# Substitutions in a minibinder against a catechol 2,3-dioxygenase-like enzyme

The surface covered by the binder consists of loops and neighbouring strands, rich in aromatic and aliphatic side chains. It belongs to a catechol 2,3-dioxygenase-like lactoylglutathione lyase family enzyme from Betaproteobacteria. Every structure and binding outcome described here is a computational prediction, not a measurement.

Target sequence: MNPLSASSVTCMLPVKDLDRARRFYEDALGLEPLGAKPDGKFIYRCGGTELALFPKPEGTKAEHTAVSFRVDHISESVAALKKRGVRFADYDFPGLKTVEHVCVLGSEKAAWFEDPEGNILCLHEDIA

Starting binder, 64 residues: SKLKRLILFVEDEDGIREEEVEQDESETLADLKEEVGGRRIVAIAEFDENDNAKYYEIPPWLYI

Predicted starting complex, target first:
């Protein structure tokens, strides 16, 4: 028996200001809203998964990537999101450099950004 | 190609350690992490030919 192997995942993100966060996820990222739940969280469909925003007055203290969206053509996705007002991080360290906001991390390309609530988000594209 | 002298600031169970390496321009952060036994690199000092240092803090979400 594989208890959870066929189960889908819901990604849970804390937000300080649900209205501000909803504008970002809906208008900038273009996610499809599924609606509010009785406990106050707000749900989006995201591919074969769900992404949930829940109110938390202190927001996030996380210093890791909260969610990474898999995309087929990361440079096109970066360009599209920039037109919608998303600002991507740039890095130029010894051993890691972003070019047009995209860097290579071994087996994938990646691009980082934040939502207005301080959650660290990423796009990734698998390399062959 | 030209090697660059780096000091890698690495985190282990006893705190922050300094590890001096020479970087080939083709070496990635993943390659540098392997040179320090997989320890997390939290900062880098890069030295030019005149021994001037440039410092970089490595964001923790770059988990390579």

At the outset, the binder's strands and first helix meet the target loop running from Tyr91 to Leu96, while its C-terminal tail reaches the target's Glu63, His64 and Trp112. Each candidate carries substitutions in the binder and is compared with its parent, the best design up to that point.

## Leucine 6 to valine

When leucine 6 to valine is introduced, predicted binding declines. Leu6, in the first strand, rests against the target's Pro94, whereas valine makes no lasting contact and is probably too short to reach. The starting design remains the parent.

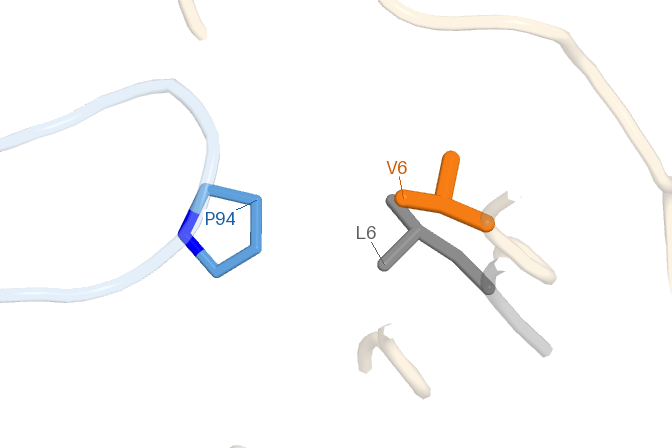
Leucine 6 to valine near Pro94, with the old side chain in gray, the new one in orange and the target in blue. Throughout, dashed lines are the polar contacts of just the one model drawn; the text goes by what most predictions agree on, which may be fewer bonds.

## Glutamine 23 to methionine, threonine 28 to aspartate, tryptophan 61 to histidine and leucine 62 to valine

The computed affinity of this variant comes out ahead, and it becomes the parent. Met23, in the second strand, keeps the contact with the target's Pro94. Where Thr28 only grazed the target's Gly95, Asp28 lies against Gly95 and Leu105 and hydrogen bonds to the Gly106 backbone.

In the tail, His61 preserves tryptophan's hydrogen bonds to the target's Glu63 and Tyr91, and its backbone gains one to Thr65. Val62 stays on the target's Trp112 but exchanges Tyr91 and Phe93 for Leu96. The added hydrogen bonds may help, although no substitution can be credited individually.

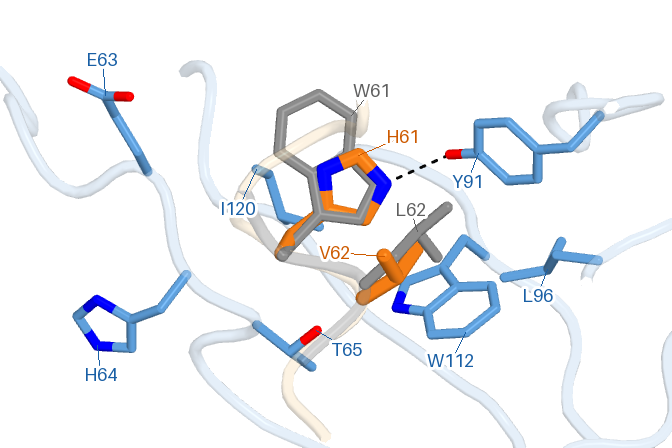
Tryptophan 61 to histidine and leucine 62 to valine among the target's Glu63, Thr65, Tyr91, Leu96 and Trp112.

## Isoleucine 44 to methionine, histidine 61 to tyrosine, valine 62 to histidine and tyrosine 63 to leucine

By the model's reckoning, this candidate is a weaker binder than the parent, which is retained. Met44, in the third strand, touches the target's Phe93 as well as Pro94. The tail appears to slip by one residue: Tyr61 keeps only the target's His64, His62 takes over the former hydrogen bonds of His61, and Leu63 moves onto the target's Leu96 and Trp112. The site seems to favor histidine, but the shift may strain the tail.

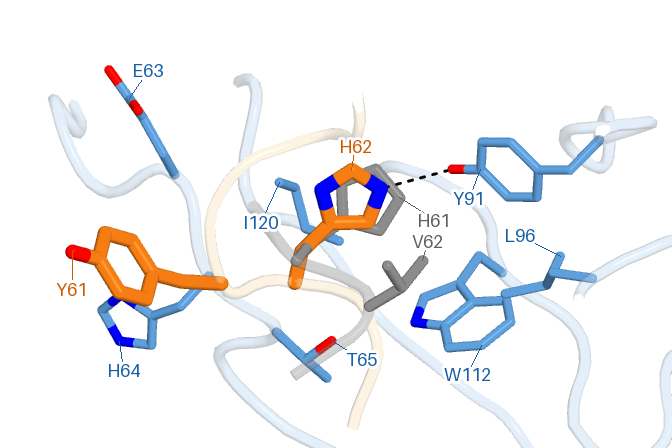
Histidine 61 to tyrosine and valine 62 to histidine near the target's Glu63, His64, Tyr91 and Trp112.

## Proline 60 to lysine

The proline 60 to lysine variant is predicted to bind about as well as the parent and is not carried forward. Both tail residues touch the target's Glu63, and lysine adds a salt bridge. The charges are complementary, but that yields no evident gain here.

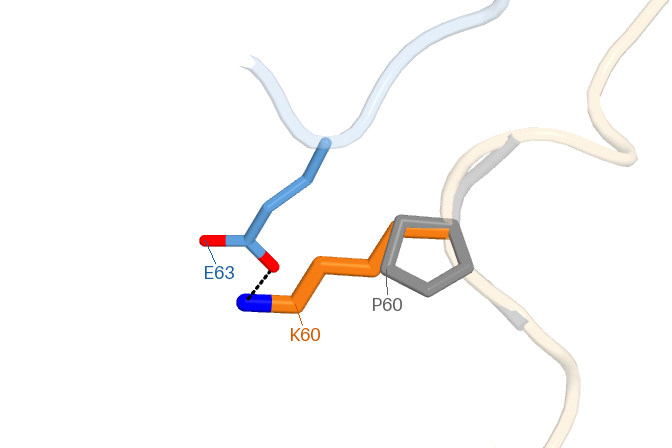
Proline 60 to lysine beside the target's Glu63.

## Leucine 29 to isoleucine, glutamate 46 to leucine, tyrosine 56 to lysine and isoleucine 58 to valine

Set against the parent, this candidate's computed binding is judged far worse, and it is discarded. No reliable bound arrangement emerges. All the replaced residues, spread over helix, strands and tail, touched the target's Phe93 or Pro94. Their cradle for these rings is probably disrupted, though the individual effects cannot be separated.

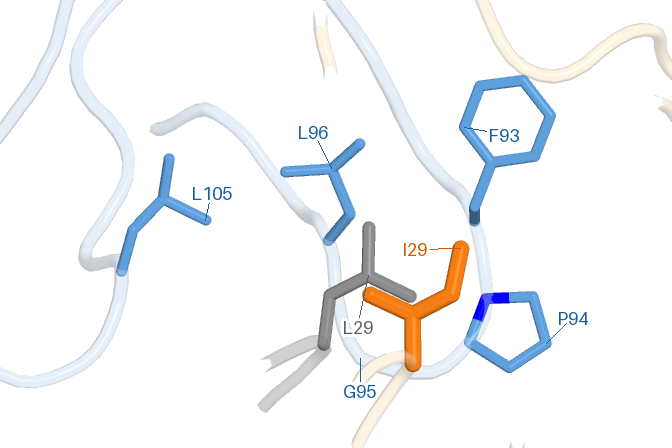
Leucine 29 to isoleucine near the target's Phe93, Gly95 and Leu96.

## Methionine 23 to glycine, glutamate 27 to proline and isoleucine 44 to methionine

With these substitutions, predicted binding goes down, and the parent stands. Gly23 gives up the contact with the target's Pro94, while Pro27, like the glutamate before it, only brushes Gly95. Met44 again adds the target's Phe93, but Asp28 loses its contact with the target's Leu105. Removing a side chain from Pro94 is a plausible cause, and glycine may also loosen the strand.

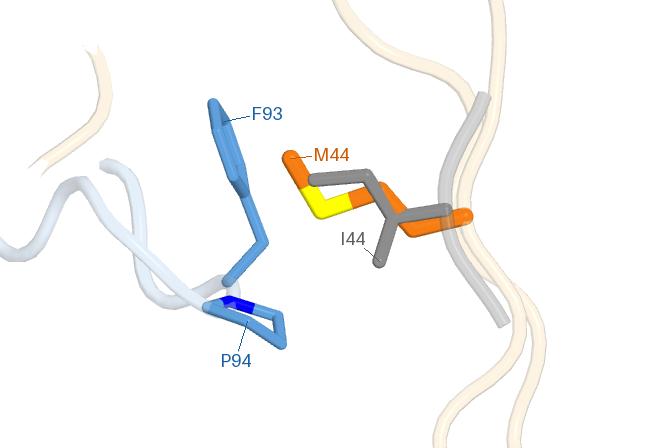
Isoleucine 44 to methionine beside the target's Phe93 and Pro94.

## Glutamate 22 to leucine, alanine 30 to valine and isoleucine 64 to asparagine

When these substitutions enter the parent, modelled binding improves, and all are kept. Positions 22 and 64 have no persistent target contact before or after. In the first helix, Ala30 scarcely reached the target's Leu105 and Gly106, whereas the larger Val30 sits against both. The binder's Val62 also gains the target's Tyr91, and Tyr63 hydrogen bonds to the target's Glu108. Better nonpolar packing by Val30 is a reasonable explanation, but it is not tested alone.

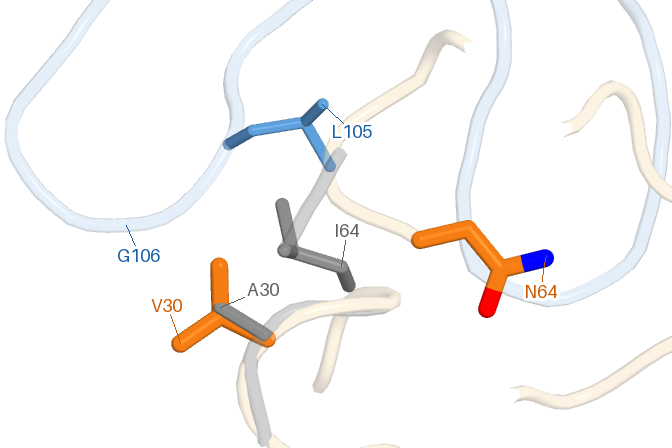
Alanine 30 to valine and isoleucine 64 to asparagine, with the target's Leu105 and Gly106.

## Isoleucine 58 to proline

The predicted affinity of the isoleucine 58 to proline variant comes out far behind, leaving the parent in place. Proline still touches the target's Phe93, but the binder's Tyr63 loses the target's Trp112. These changes hardly explain so large a drop; proline's constrained backbone may misdirect the tail.

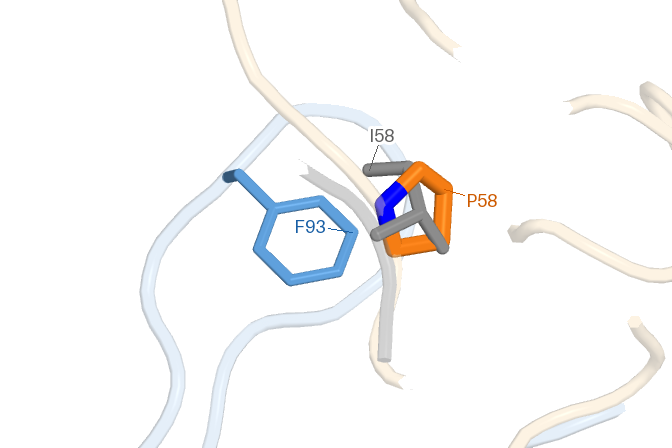
Isoleucine 58 to proline against the target's Phe93.

## Aspartate 28 to glutamate, proline 59 to alanine and valine 62 to tyrosine

In the model, this candidate is a far weaker binder, with no dependable placement on the target, and it is set aside. Glutamate lengthens the side chain that bonded to the target's Gly106, and alanine removes a ring from Tyr91 and Phe93. Tyrosine puts bulk where valine fitted among the target's Tyr91, Leu96 and Trp112. Any of these could be responsible.

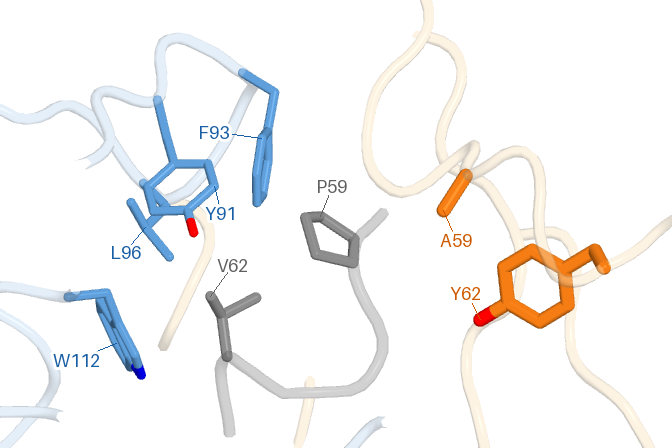
Valine 62 to tyrosine and proline 59 to alanine, laid onto the parent's pose near the target's Tyr91, Phe93, Leu96 and Trp112.

## Leucine 6 to aspartate, leucine 29 to tyrosine, proline 59 to tryptophan and tyrosine 63 to phenylalanine

This variant is expected to bind far worse and is also dropped. Its position on the target is uncertain. Aspartate brings charge to a nonpolar contact with the target's Pro94, while Tyr29 and Trp59 may crowd the target's Phe93. The binder's Phe63 lacks the hydroxyl available for bonding to the target's Glu108. The loss cannot be assigned among them.

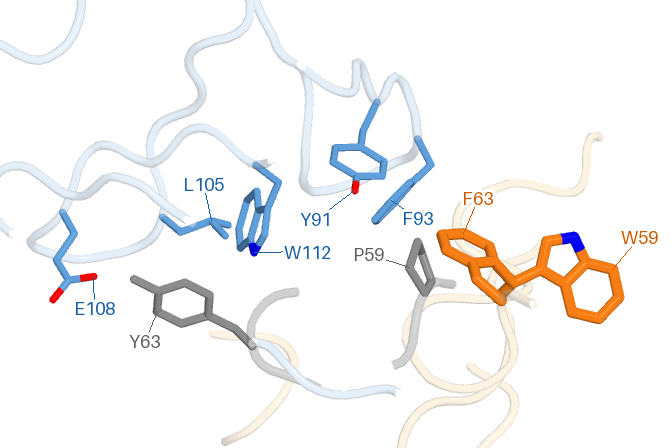
Tyrosine 63 to phenylalanine and proline 59 to tryptophan, laid onto the parent's pose near the target's Tyr91, Phe93, Glu108 and Trp112.

## Leucine 29 to asparagine

Leucine 29 to asparagine is judged far worse in predicted binding, so leucine stays. Leu29, in the first helix, lies against the target's Phe93 and forms a backbone hydrogen bond with Gly95. Asn29 instead bonds to the target's Lys97 backbone and touches Val104, and the binder's Asp28 loses its bond to Gly106. This segment shifts, and its new polar contacts apparently cannot replace the hydrophobic fit.

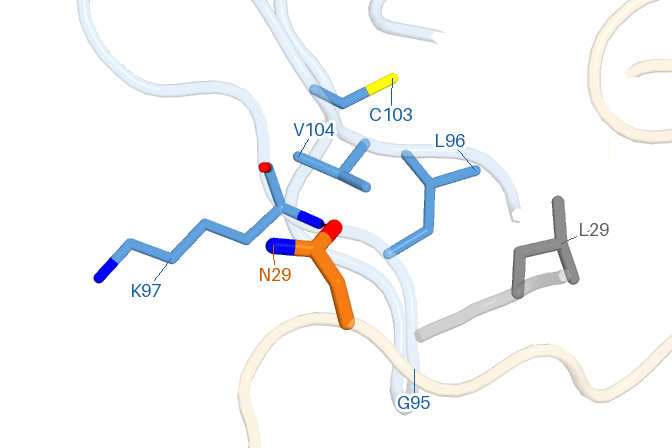
Leucine 29 to asparagine, with the old binder laid onto the new pose near the target's Gly95, Lys97 and Val104.

## Proline 59 to methionine

With proline 59 to methionine, computed binding falls sharply, and the parent is kept. Pro59 lies against the target's Tyr91 and Phe93, whereas the variant finds no convincing bound position. Since methionine is also nonpolar, proline's compact shape or its stiffening of the tail is probably what matters.

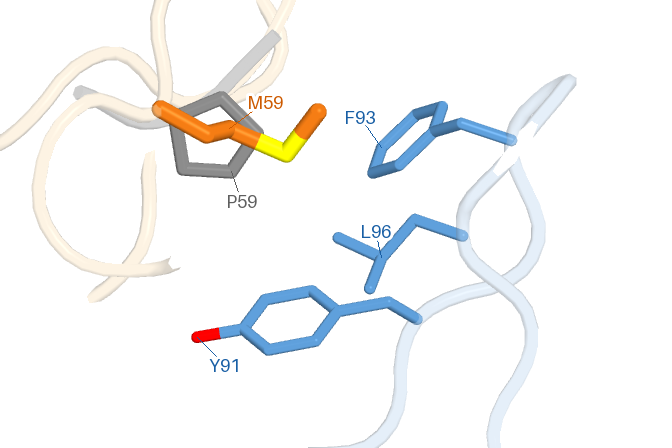
Proline 59 to methionine near the target's Tyr91, Phe93 and Leu96.

## Leucine 29 to valine

When leucine 29 to valine is introduced, predicted binding declines steeply, and the parent is unchanged. Valine keeps the backbone bond to the target's Gly95 and touches Leu96 and Leu105, but no longer reaches Phe93. The binder's Asp28 and Tyr63 also lose the target's Leu105. Hydrophobicity without leucine's length appears insufficient.

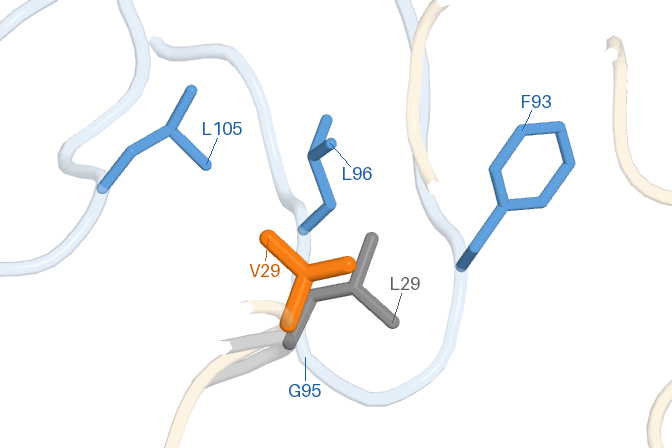
Leucine 29 to valine among the target's Phe93, Gly95, Leu96 and Leu105.

## Leucine 29 to histidine

The modelled affinity of the leucine 29 to histidine variant comes out far behind, and it is not retained. His29 lies against the target's Val104, having lost both Phe93 and the Gly95 bond, and the binder's Asp28 again releases Gly106. Asparagine, valine and histidine all forfeit the Phe93 contact, which suggests that leucine's fit there anchors the helix.

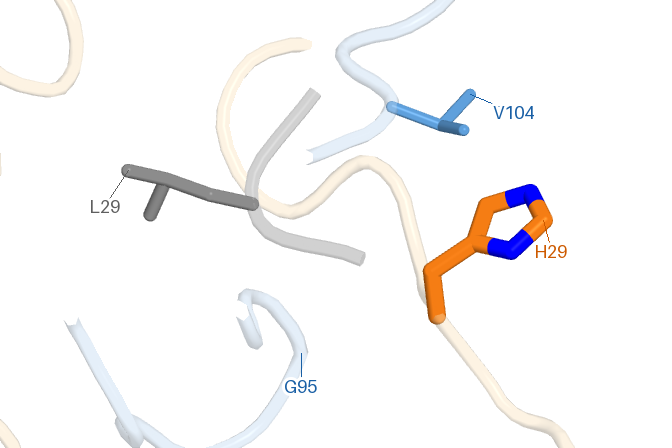
Leucine 29 to histidine, with the old binder laid onto the new pose near the target's Gly95 and Val104.

## Proline 60 to lysine in the Val30-containing parent

By the model's reckoning, proline 60 to lysine now gives a stronger binder, which becomes the parent. Lysine again forms a salt bridge with the target's Glu63, while the binder's Tyr63 loses its bond to Glu108. The same substitution was neutral before Leu22, Val30 and Asn64 were present. Its benefit may depend on that background, although the contacts do not show why.

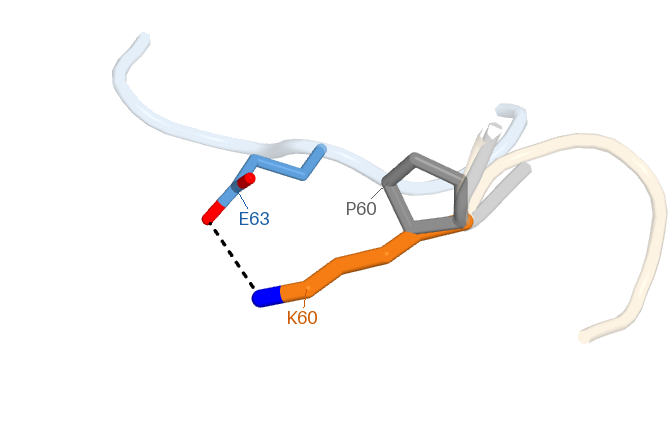
Proline 60 to lysine beside the target's Glu63.

## Glutamate 13 to alanine, lysine 33 to arginine and tyrosine 63 to leucine

This variant is predicted to bind worse, and the parent is retained. Neither loop position 13 nor helix position 33 engages the target steadily in either form. The binder's Tyr63 rested on the target's Trp112, whereas Leu63 only skims Leu105, and Val62 loses the target's Tyr91. Lost aromatic packing is a likely contributor, though indirect effects of the other substitutions remain possible.

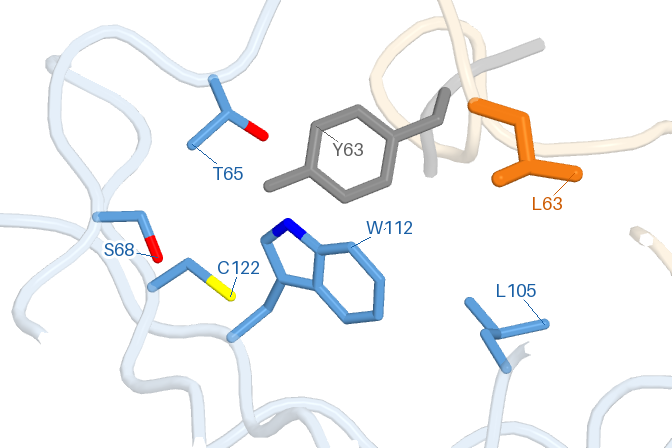
Tyrosine 63 to leucine near the target's Thr65, Leu105 and Trp112.

## The final design and the target's preferences

The best design carries Leu22, Met23, Asp28, Val30, Lys60, His61, Val62 and Asn64. It is predicted to bind far better than the starting design, and its interface is modelled with confidence.

Final binder: SKLKRLILFVEDEDGIREEEVLMDESEDLVDLKEEVGGRRIVAIAEFDENDNAKYYEIPKHVYN

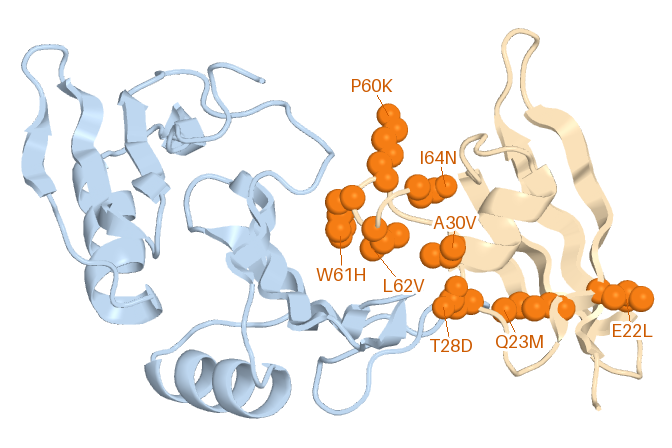
The final complex, with the target in pale blue, the binder in pale orange and side chains that differ from the start as orange spheres.

The predictions favor a close-fitting, largely nonpolar cradle for the target's Phe93 and Pro94. The firmest evidence, from single substitutions, supports the binder's Leu29, Ile58 and Pro59 against Phe93, and Leu6 against Pro94. Met23, Ile44, Glu46 and Tyr56 complete the cradle.

Around it, the favored design places Asp28 at the target's Gly106 backbone and Val30 against Leu105. Its tail offers a positive charge at position 60 to the target's Glu63, a hydrogen-bonding histidine at 61 to Tyr91, and a small nonpolar residue at 62 and an aromatic one at 63 to Trp112. Apart from Lys60, whose benefit appears in only one background, these preferences rest on combined substitutions and are less certain.

The predictions argue against shortening Leu6, placing a shorter or polar residue at position 29, introducing proline at 58, or replacing Pro59.